User: The target is the flagellar biosynthesis protein FlhA from unclassified Candidatus Latescibacteria, possibly just one domain of it.

Target sequence: MPIKDLLTIMETLADYASLVKDTETLTEYVRHALGRTICQLYKNQDGSISVITVDPKVEQMVAESTQQTPGGITVAVEPEKLQRLFAKLNELVELMNSEGQQPILLSSPNVRLAFRKLTEAQFPQLVVLSYNEIVPGVELYSKGVLKIGNED

Starting minibinder: NRDPEDFARFLRAYARHLARGGSPREFRETPDYARYGPSFERVRREIGRIDPLLYRLLSRIFFGYQ

The predicted pose of the binder on its target:
Amino acid sequence: MPIKDLLTIMETLADYASLVKDTETLTEYVRHALGRTICQLYKNQDGSISVITVDPKVEQMVAESTQQTPGGITVAVEPEKLQRLFAKLNELVELMNSEGQQPILLSSPNVRLAFRKLTEAQFPQLVVLSYNEIVPGVELYSKGVLKIGNED
Amino acid sequence: NRDPEDFARFLRAYARHLARGGSPREFRETPDYARYGPSFERVRREIGRIDPLLYRLLSRIFFGYQ
Repeated sequence: MPIKDLLTIMETLADYASLVKDTETLTEYVRHALGRTICQLYKNQDGSISVITVDPKVEQMVAESTQQTPGGITVAVEPEKLQRLFAKLNELVELMNSEGQQPILLSSPNVRLAFRKLTEAQFPQLVVLSYNEIVPGVELYSKGVLKIGNED
Repeated sequence: NRDPEDFARFLRAYARHLARGGSPREFRETPDYARYGPSFERVRREIGRIDPLLYRLLSRIFFGYQ
């Protein structure tokens, strides 16, 4: 890594660390500062990143199901909604796997960690990225949208 | 808890050291490393508990040629 990029990363991280006391929030800022490195890990040969995107209503539901505690965020989604969400997510993950692609979920920054925590047990292979980790010039290709459908 | 502030101090001291042409190895012998290093490592370990990918990336970026 060029020394100038390293200095920029260090200065950025130092600034963020001065602003926040919560390590989970700091971790999200570290991911943002390392966006170029993260994108390089998941780019297709053509420079794009293939992702599952998230319906805004699903992001809202996850945000509303997330509580801040001293030990970090906790995420608790109603079991029936979670089951439907996981059924759809499994379809999309299997689609990406069948095409030889890394399954990647792309969410808004404020819910990235919540989605990671929500999905890591059932989908350990799923990578969760946020939009602010996608550096300029990277094209996104959607393989599908994570929806629950209409509320029952 | 001073760890987030001392993490920041570690990073600023390290960046200044590198900007002056100092090596990572030489930084380990500085008073700043001794003072802020424990907080940097505690924060880095906590980041690694939350996000193991970041732990590996931070290790490579800051110490990968140790």

Reply: All structures and changes in binding here are computed predictions, not measurements.

User: Would L11M and V43M make the binder better?

Reply: Probably not; predicted binding looks unchanged. In the binder's first helix, M11 keeps leucine's contacts with target L13 and A14 and also reaches M10. In the third helix, M43 only grazes the target, as valine does. Both edits swap one hydrophobic side chain for another, and the starting design remains the running best.

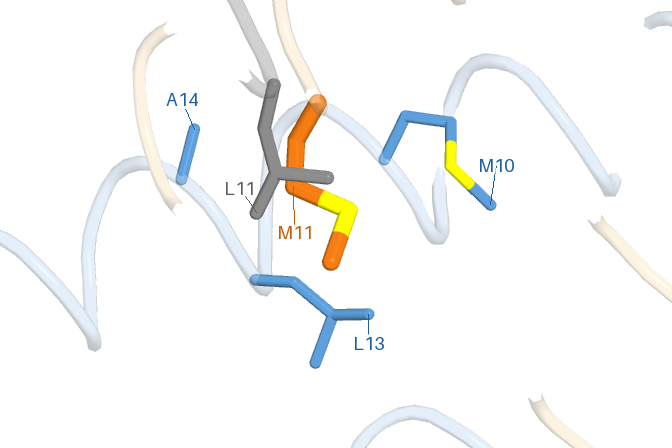
L11M beside target M10, L13 and A14, with the old side chain in gray, the new one in orange and target residues in blue. These views use one predicted model apiece and draw its polar contacts as dashes; the text counts only contacts that most of the models share.

User: Is binding lost with L54R and L58E?

Reply: Yes, predicted binding declines sharply, and the model cannot place this design reliably. In the fourth helix, binder L54 lies against target T27, V30 and R31, while L58 skims L13, V30 and L34. Charges probably suit this largely hydrophobic surface poorly, though either edit could be responsible.

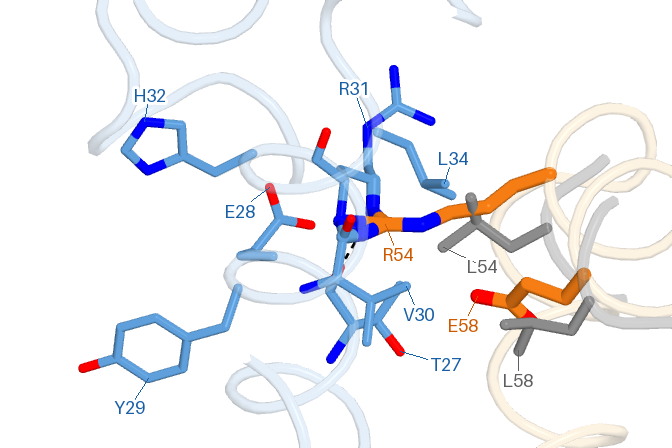
L54R and L58E with target residues including T27, V30, R31 and L34.

User: I'm worried L11S and L54I might wreck binding. Should I be?

Reply: No, they should enhance it. The smaller S11 still meets target L13 and A14. I54 stays hydrophobic, holding target V30 and R31 while trading T27 for L34, and binder A15 gains target E11. The helices may settle more comfortably, but neither edit can be credited alone. This design becomes the running best.

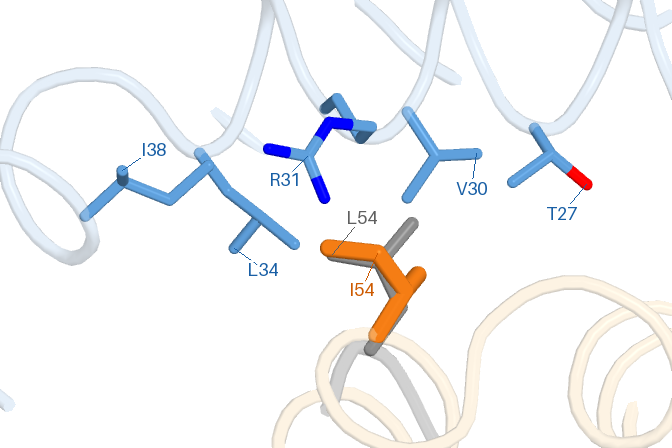
L54I among target T27, V30, R31, L34 and I38.

User: Would adding R60F and Y65H improve it?

Reply: Probably not; the prediction is about level. Binder position 60 has no lasting hold on the target with either side chain. H65, in the binder's tail, gives up tyrosine's contacts with target M1 and L6, including a hydrogen bond to the M1 backbone, so these seem dispensable. Neither edit is kept.

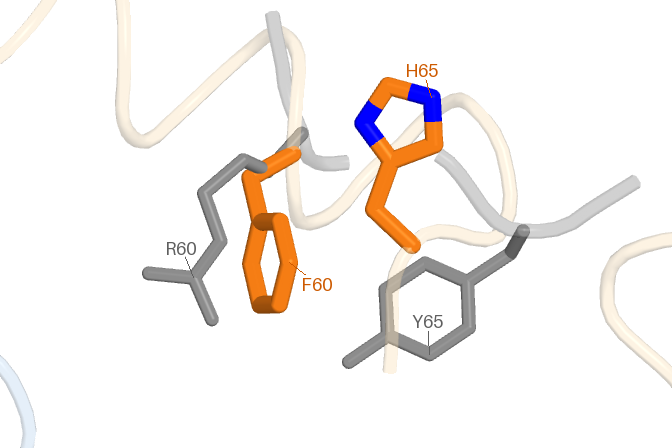
Y65H and R60F, with the old binder laid onto the new pose and no target residue near enough to draw.

User: Do F7Y and I54Q cost any binding?

Reply: Yes, a great deal in the prediction. Y7 keeps phenylalanine's contacts with target A17 and L26. Q54 hydrogen-bonds to the target's T27 backbone but leaves R31, and binder D51 loses its salt bridge to target R112. Both edits bring polar groups to hydrophobic spots, and a new hydrogen bond may not repay the cost of shedding water.

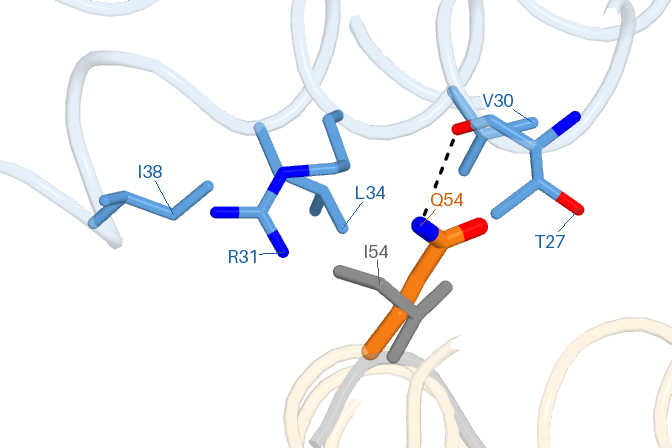
I54Q among target T27, V30, R31, L34 and I38.

User: Should I worry about F7V with D51Y?

Reply: Yes, binding is predicted to worsen greatly, with no dependable bound structure. Valine is probably too short to replace the F7 ring against target A17 and L26. D51, in the loop before the binder's fourth helix, forms salt bridges with target R31 and R112, which neutral tyrosine cannot do. Either loss could matter.

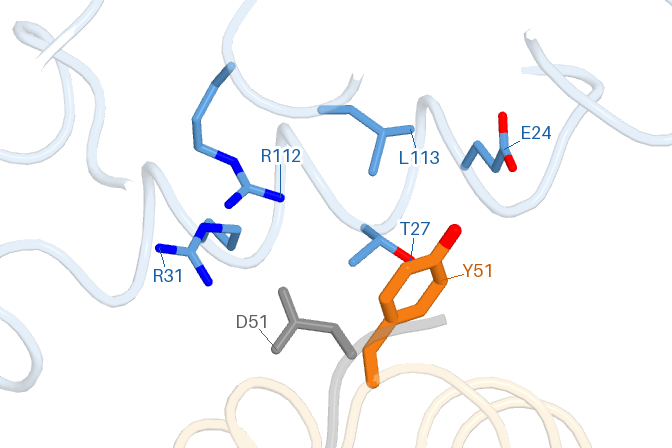
D51Y laid onto the earlier design's pose, near target T27, R31 and R112.

User: Would I47K alone make the binder better?

Reply: Probably not; it looks far worse, and the model finds no convincing way to dock it. In the running best, binder I47 rests against target T27 from the third helix. Burying lysine's charge there is probably costly, and this design isolates the edit.

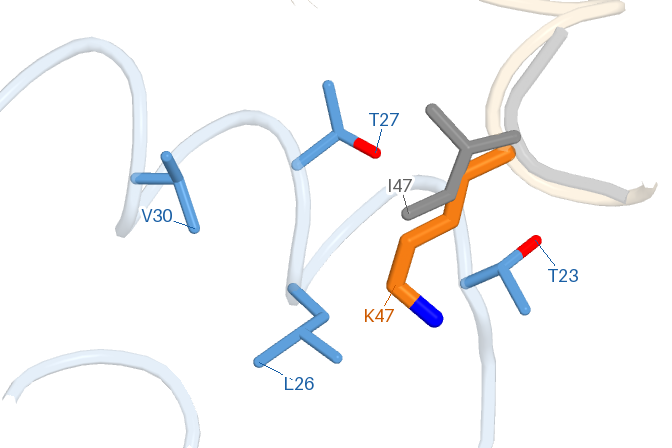
I47K near target T23, L26, T27 and V30.

User: Is binding lost with A15R?

Reply: Yes, predicted binding declines. Binder A15 sits against target M10 and E11. Arginine keeps both and adds L7, but forms no salt bridge with E11, while binder R12 loses its bridge to target D15. The long side chain may disturb a close fit between helices.

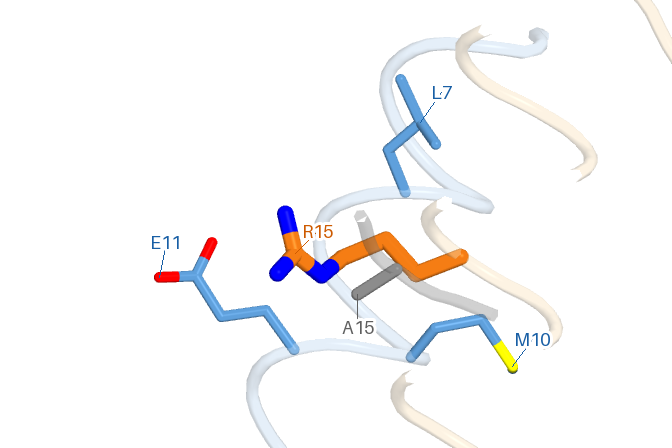
A15R beside target L7, M10 and E11.

User: I'm worried R12E might wreck binding. Should I be?

Reply: Yes, the predicted drop is large. Binder R12 leans on target A14 and forms a salt bridge with D15, whereas E12 makes no persistent contact. Reversing the charge likely turns attraction into repulsion beside the target's acidic E11 and D15.

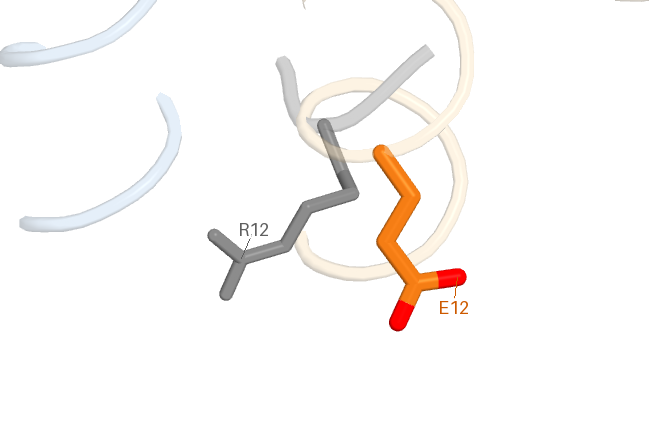
R12E, with the old binder laid onto the new pose and no target residue close enough to show.

User: Would A8S and V43I help?

Reply: Probably not; this design looks unchanged. Binder A8 touches target A17 and S18; serine keeps A17 and hydrogen-bonds to the A14 backbone, with no net predicted gain. I43, like valine, merely brushes target L26. The running best still carries only L11S and L54I.

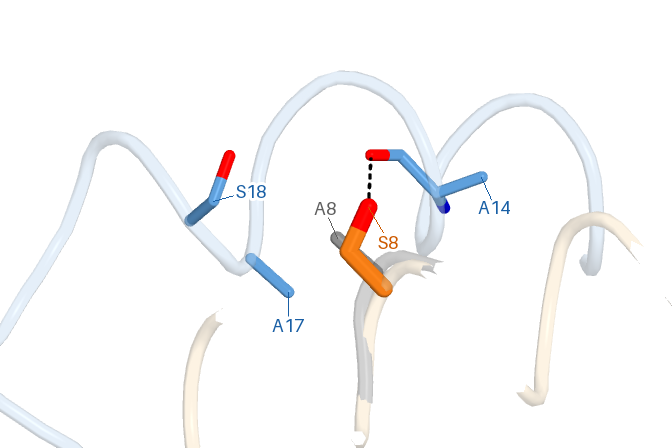
A8S beside target A14, A17 and S18.

User: Is binding lost with P4L and P24R?

Reply: No, it's predicted to increase. Near the start of the first helix, binder P4 hardly reaches target A17, while leucine extends to the target loop of V20, K21 and D22. In the second helix, R24 gives up proline's contact with target I3 and only skims L6. Binder R12 also gains a salt bridge to target E11. The loop contact is a plausible cause, though the edits are not separated. Both enter the running best.

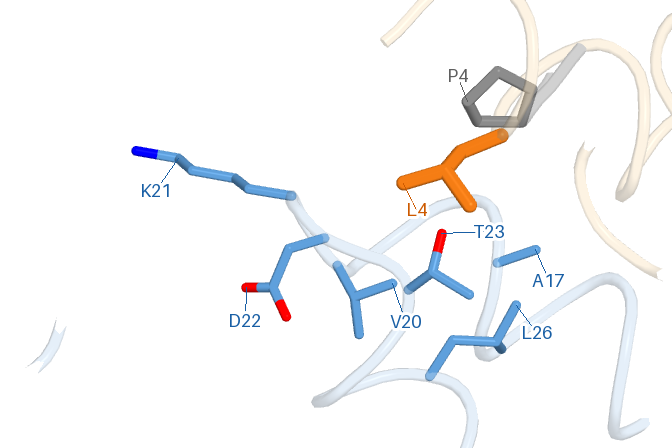
P4L beside target V20, K21, D22 and their neighbors.

User: Are L4F and E46I cause for worry?

Reply: Yes, binding is predicted to weaken. F4 leaves target K21 and reaches T23 and L26, while binder F7 loses L26, suggesting the rings compete for space. In the third helix, I46 still touches target T23 but cannot make glutamate's hydrogen bond to it. Either could explain the decline.

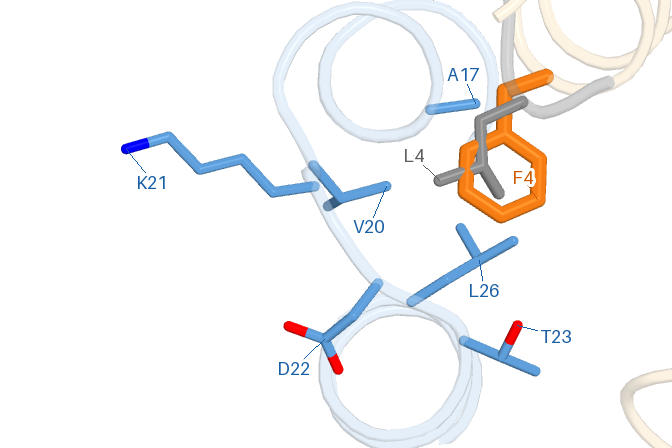
L4F with target V20, K21, D22, T23 and L26.

User: Would R16L and L57K make a better design?

Reply: Probably not; it looks much worse. Binder R16 only grazes target E11, and leucine there has no stable contact. In the fourth helix, L57 lies against target L34 and T37; lysine leaves L34 and shifts toward L41. Losing that hydrophobic pairing may hurt, as may removing a positive charge near E11.

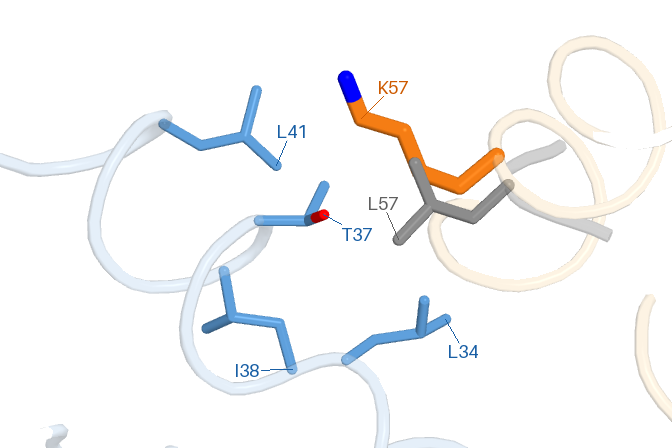
L57K near target L34, T37, I38 and L41.

User: Does binding suffer with L4A and A15P?

Reply: Yes, it falls steeply in the prediction. A4 is too short to reach the target's V20 to D22 loop. P15 keeps target M10 and trades E11 for L7, but proline lacks the backbone hydrogen a helix needs and may distort the binder's first helix. Both are plausible liabilities.

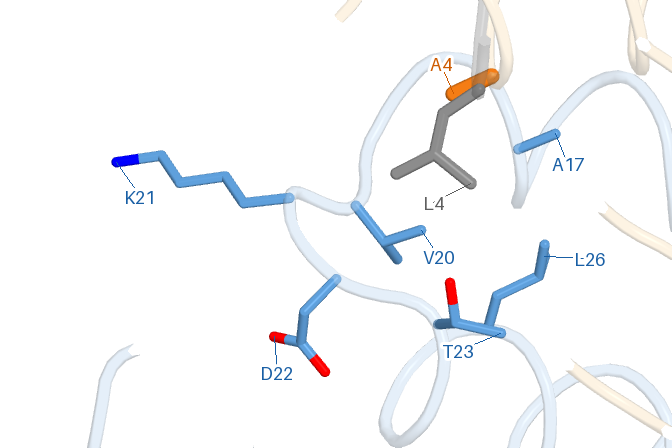
L4A near target A17, V20, K21 and D22.

User: I'm worried about R12Y with I61K. Should I be?

Reply: Yes, binding is expected to worsen. Y12 keeps target A14 and hydrogen-bonds to D15, but gives up the salt bridges to E11 and D15. Binder I61 nestles among target L6, I9, M10 and L34; lysine loses L6 and M10 while picking up M1. Each edit seems to match its surroundings less well.

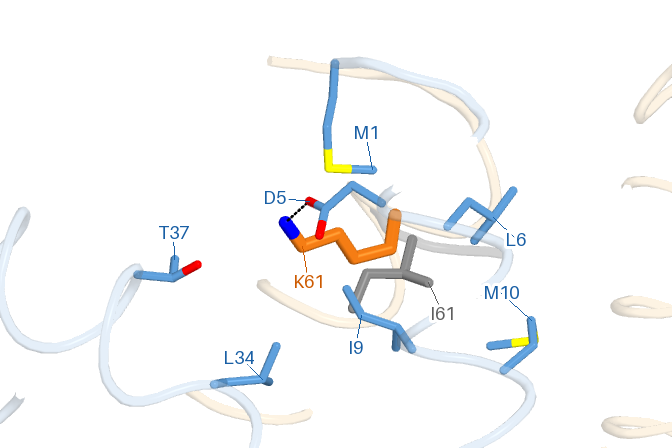
I61K among target residues including M1, L6, I9, M10 and L34.

User: Would L4M and F62Y make the binder better?

Reply: Probably not; predicted binding is about the same. M4 still reaches the target loop at V20 and D22, exchanging K21 for T23 and L26. Y62, in the fourth helix, keeps phenylalanine's contacts with target M10 and L13. These conservative edits seem tolerated, but are not carried forward.

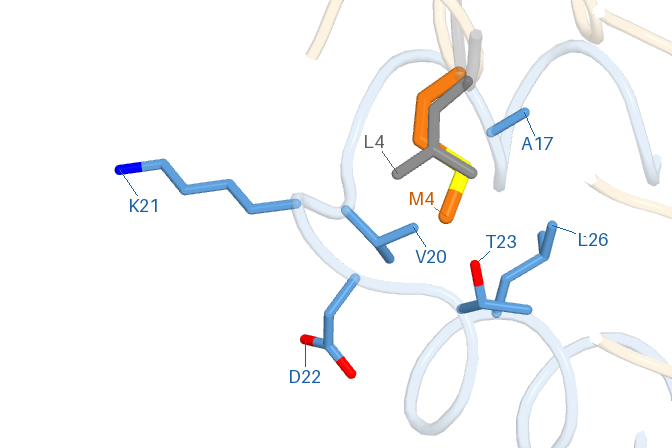
L4M with target V20, K21, D22, T23 and L26.

User: Is binding lost with A19V and L57R?

Reply: Yes, the model expects a decline. V19, in the first helix, touches target L7 more fully than alanine does, and R57 keeps leucine's contacts with target L34 and T37. The contacts don't explain the loss. As with L57K, a charge beside hydrophobic target residues may be unfavorable, but both designs contain another edit.

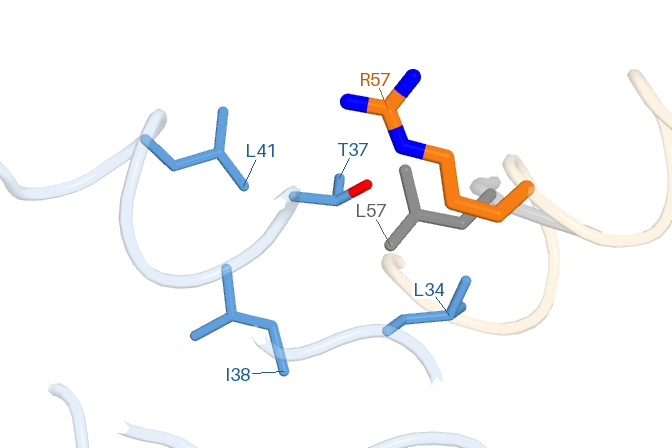
L57R near target L34, T37, I38 and L41.

User: Might F62R wreck binding?

Reply: It is predicted to weaken it. The binder's F62 ring covers target M10 and L13, while arginine finds no lasting contact. Since the design with tyrosine here holds level, this patch probably favors an aromatic ring over a flexible, charged side chain.

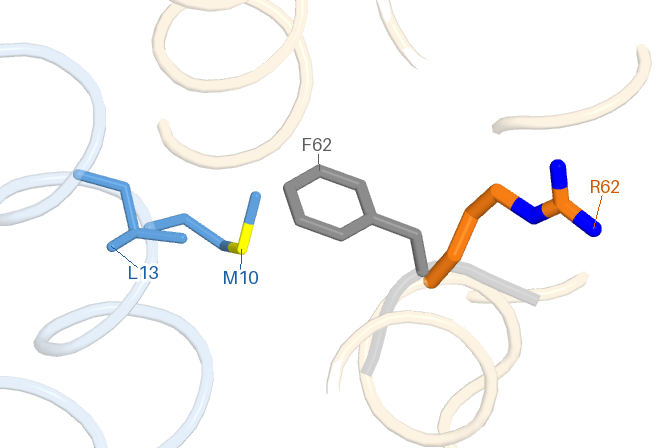
F62R near target M10 and L13.

User: Would Y14Q make the binder better?

Reply: Probably, yes. In the first helix, glutamine touches target M10 just as tyrosine does, and binder S11 gains a hydrogen bond to the M10 backbone. The slimmer side chain may let the helices sit closer, so the predicted benefit could be indirect. This design becomes the running best.

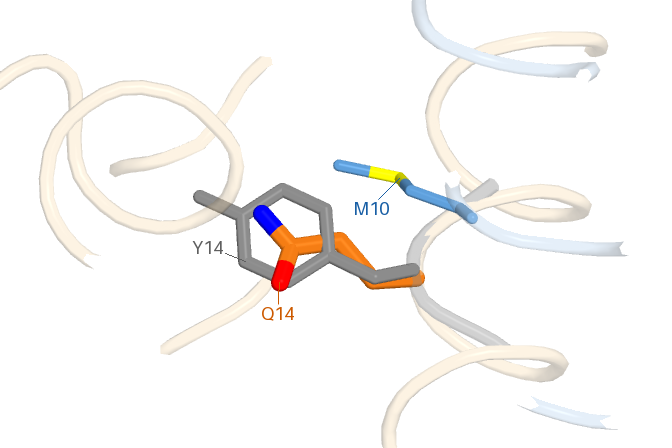
Y14Q beside target M10.

User: Which design is best overall, and what does this target want?

Reply: The best carries P4L, L11S, Y14Q, P24R and L54I. It is predicted to bind far better than the start, with a confidently modelled interface.

Its sequence is: NRDLEDFARFSRAQARHLARGGSRREFRETPDYARYGPSFERVRREIGRIDPLIYRLLSRIFFGYQ

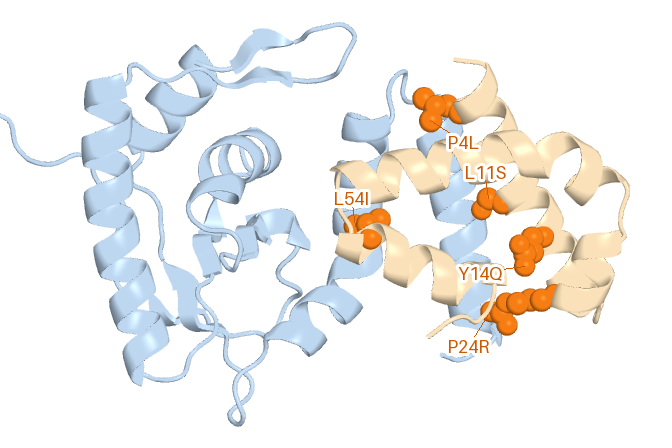
The final complex, with the target pale blue, the binder pale orange and side chains that differ from the start as orange spheres.

The predictions favor a mainly hydrophobic interface supported by matched charges. Along the binder's first helix, they favor leucine or methionine at 4 to reach the target's V20 to D22 loop, phenylalanine at 7 against target A17 and L26, and small residues at 8, 11 and 15. Glutamine does better than tyrosine at 14, beside target M10.

In the third and fourth helices, they favor hydrophobic side chains at binder 47, 54, 57 and 61, covering target T23, V30, L34 and the patch around L6 and M10, plus an aromatic ring at 62 against M10 and L13. The favored polar partners are binder R12 for target E11 and D15, binder D51 for target R31 and R112, and binder E46 for target T23.

The clearest things to avoid, each predicted to hurt as a lone edit, are glutamate at binder 12, lysine at 47, and arginine at 15 or 62. Charges at 54, 57, 58 or 61, glutamine at 54 and proline at 15 also look unfavorable, though that evidence, like the support for positions 4, 7, 11, 46 and 51, comes from paired edits.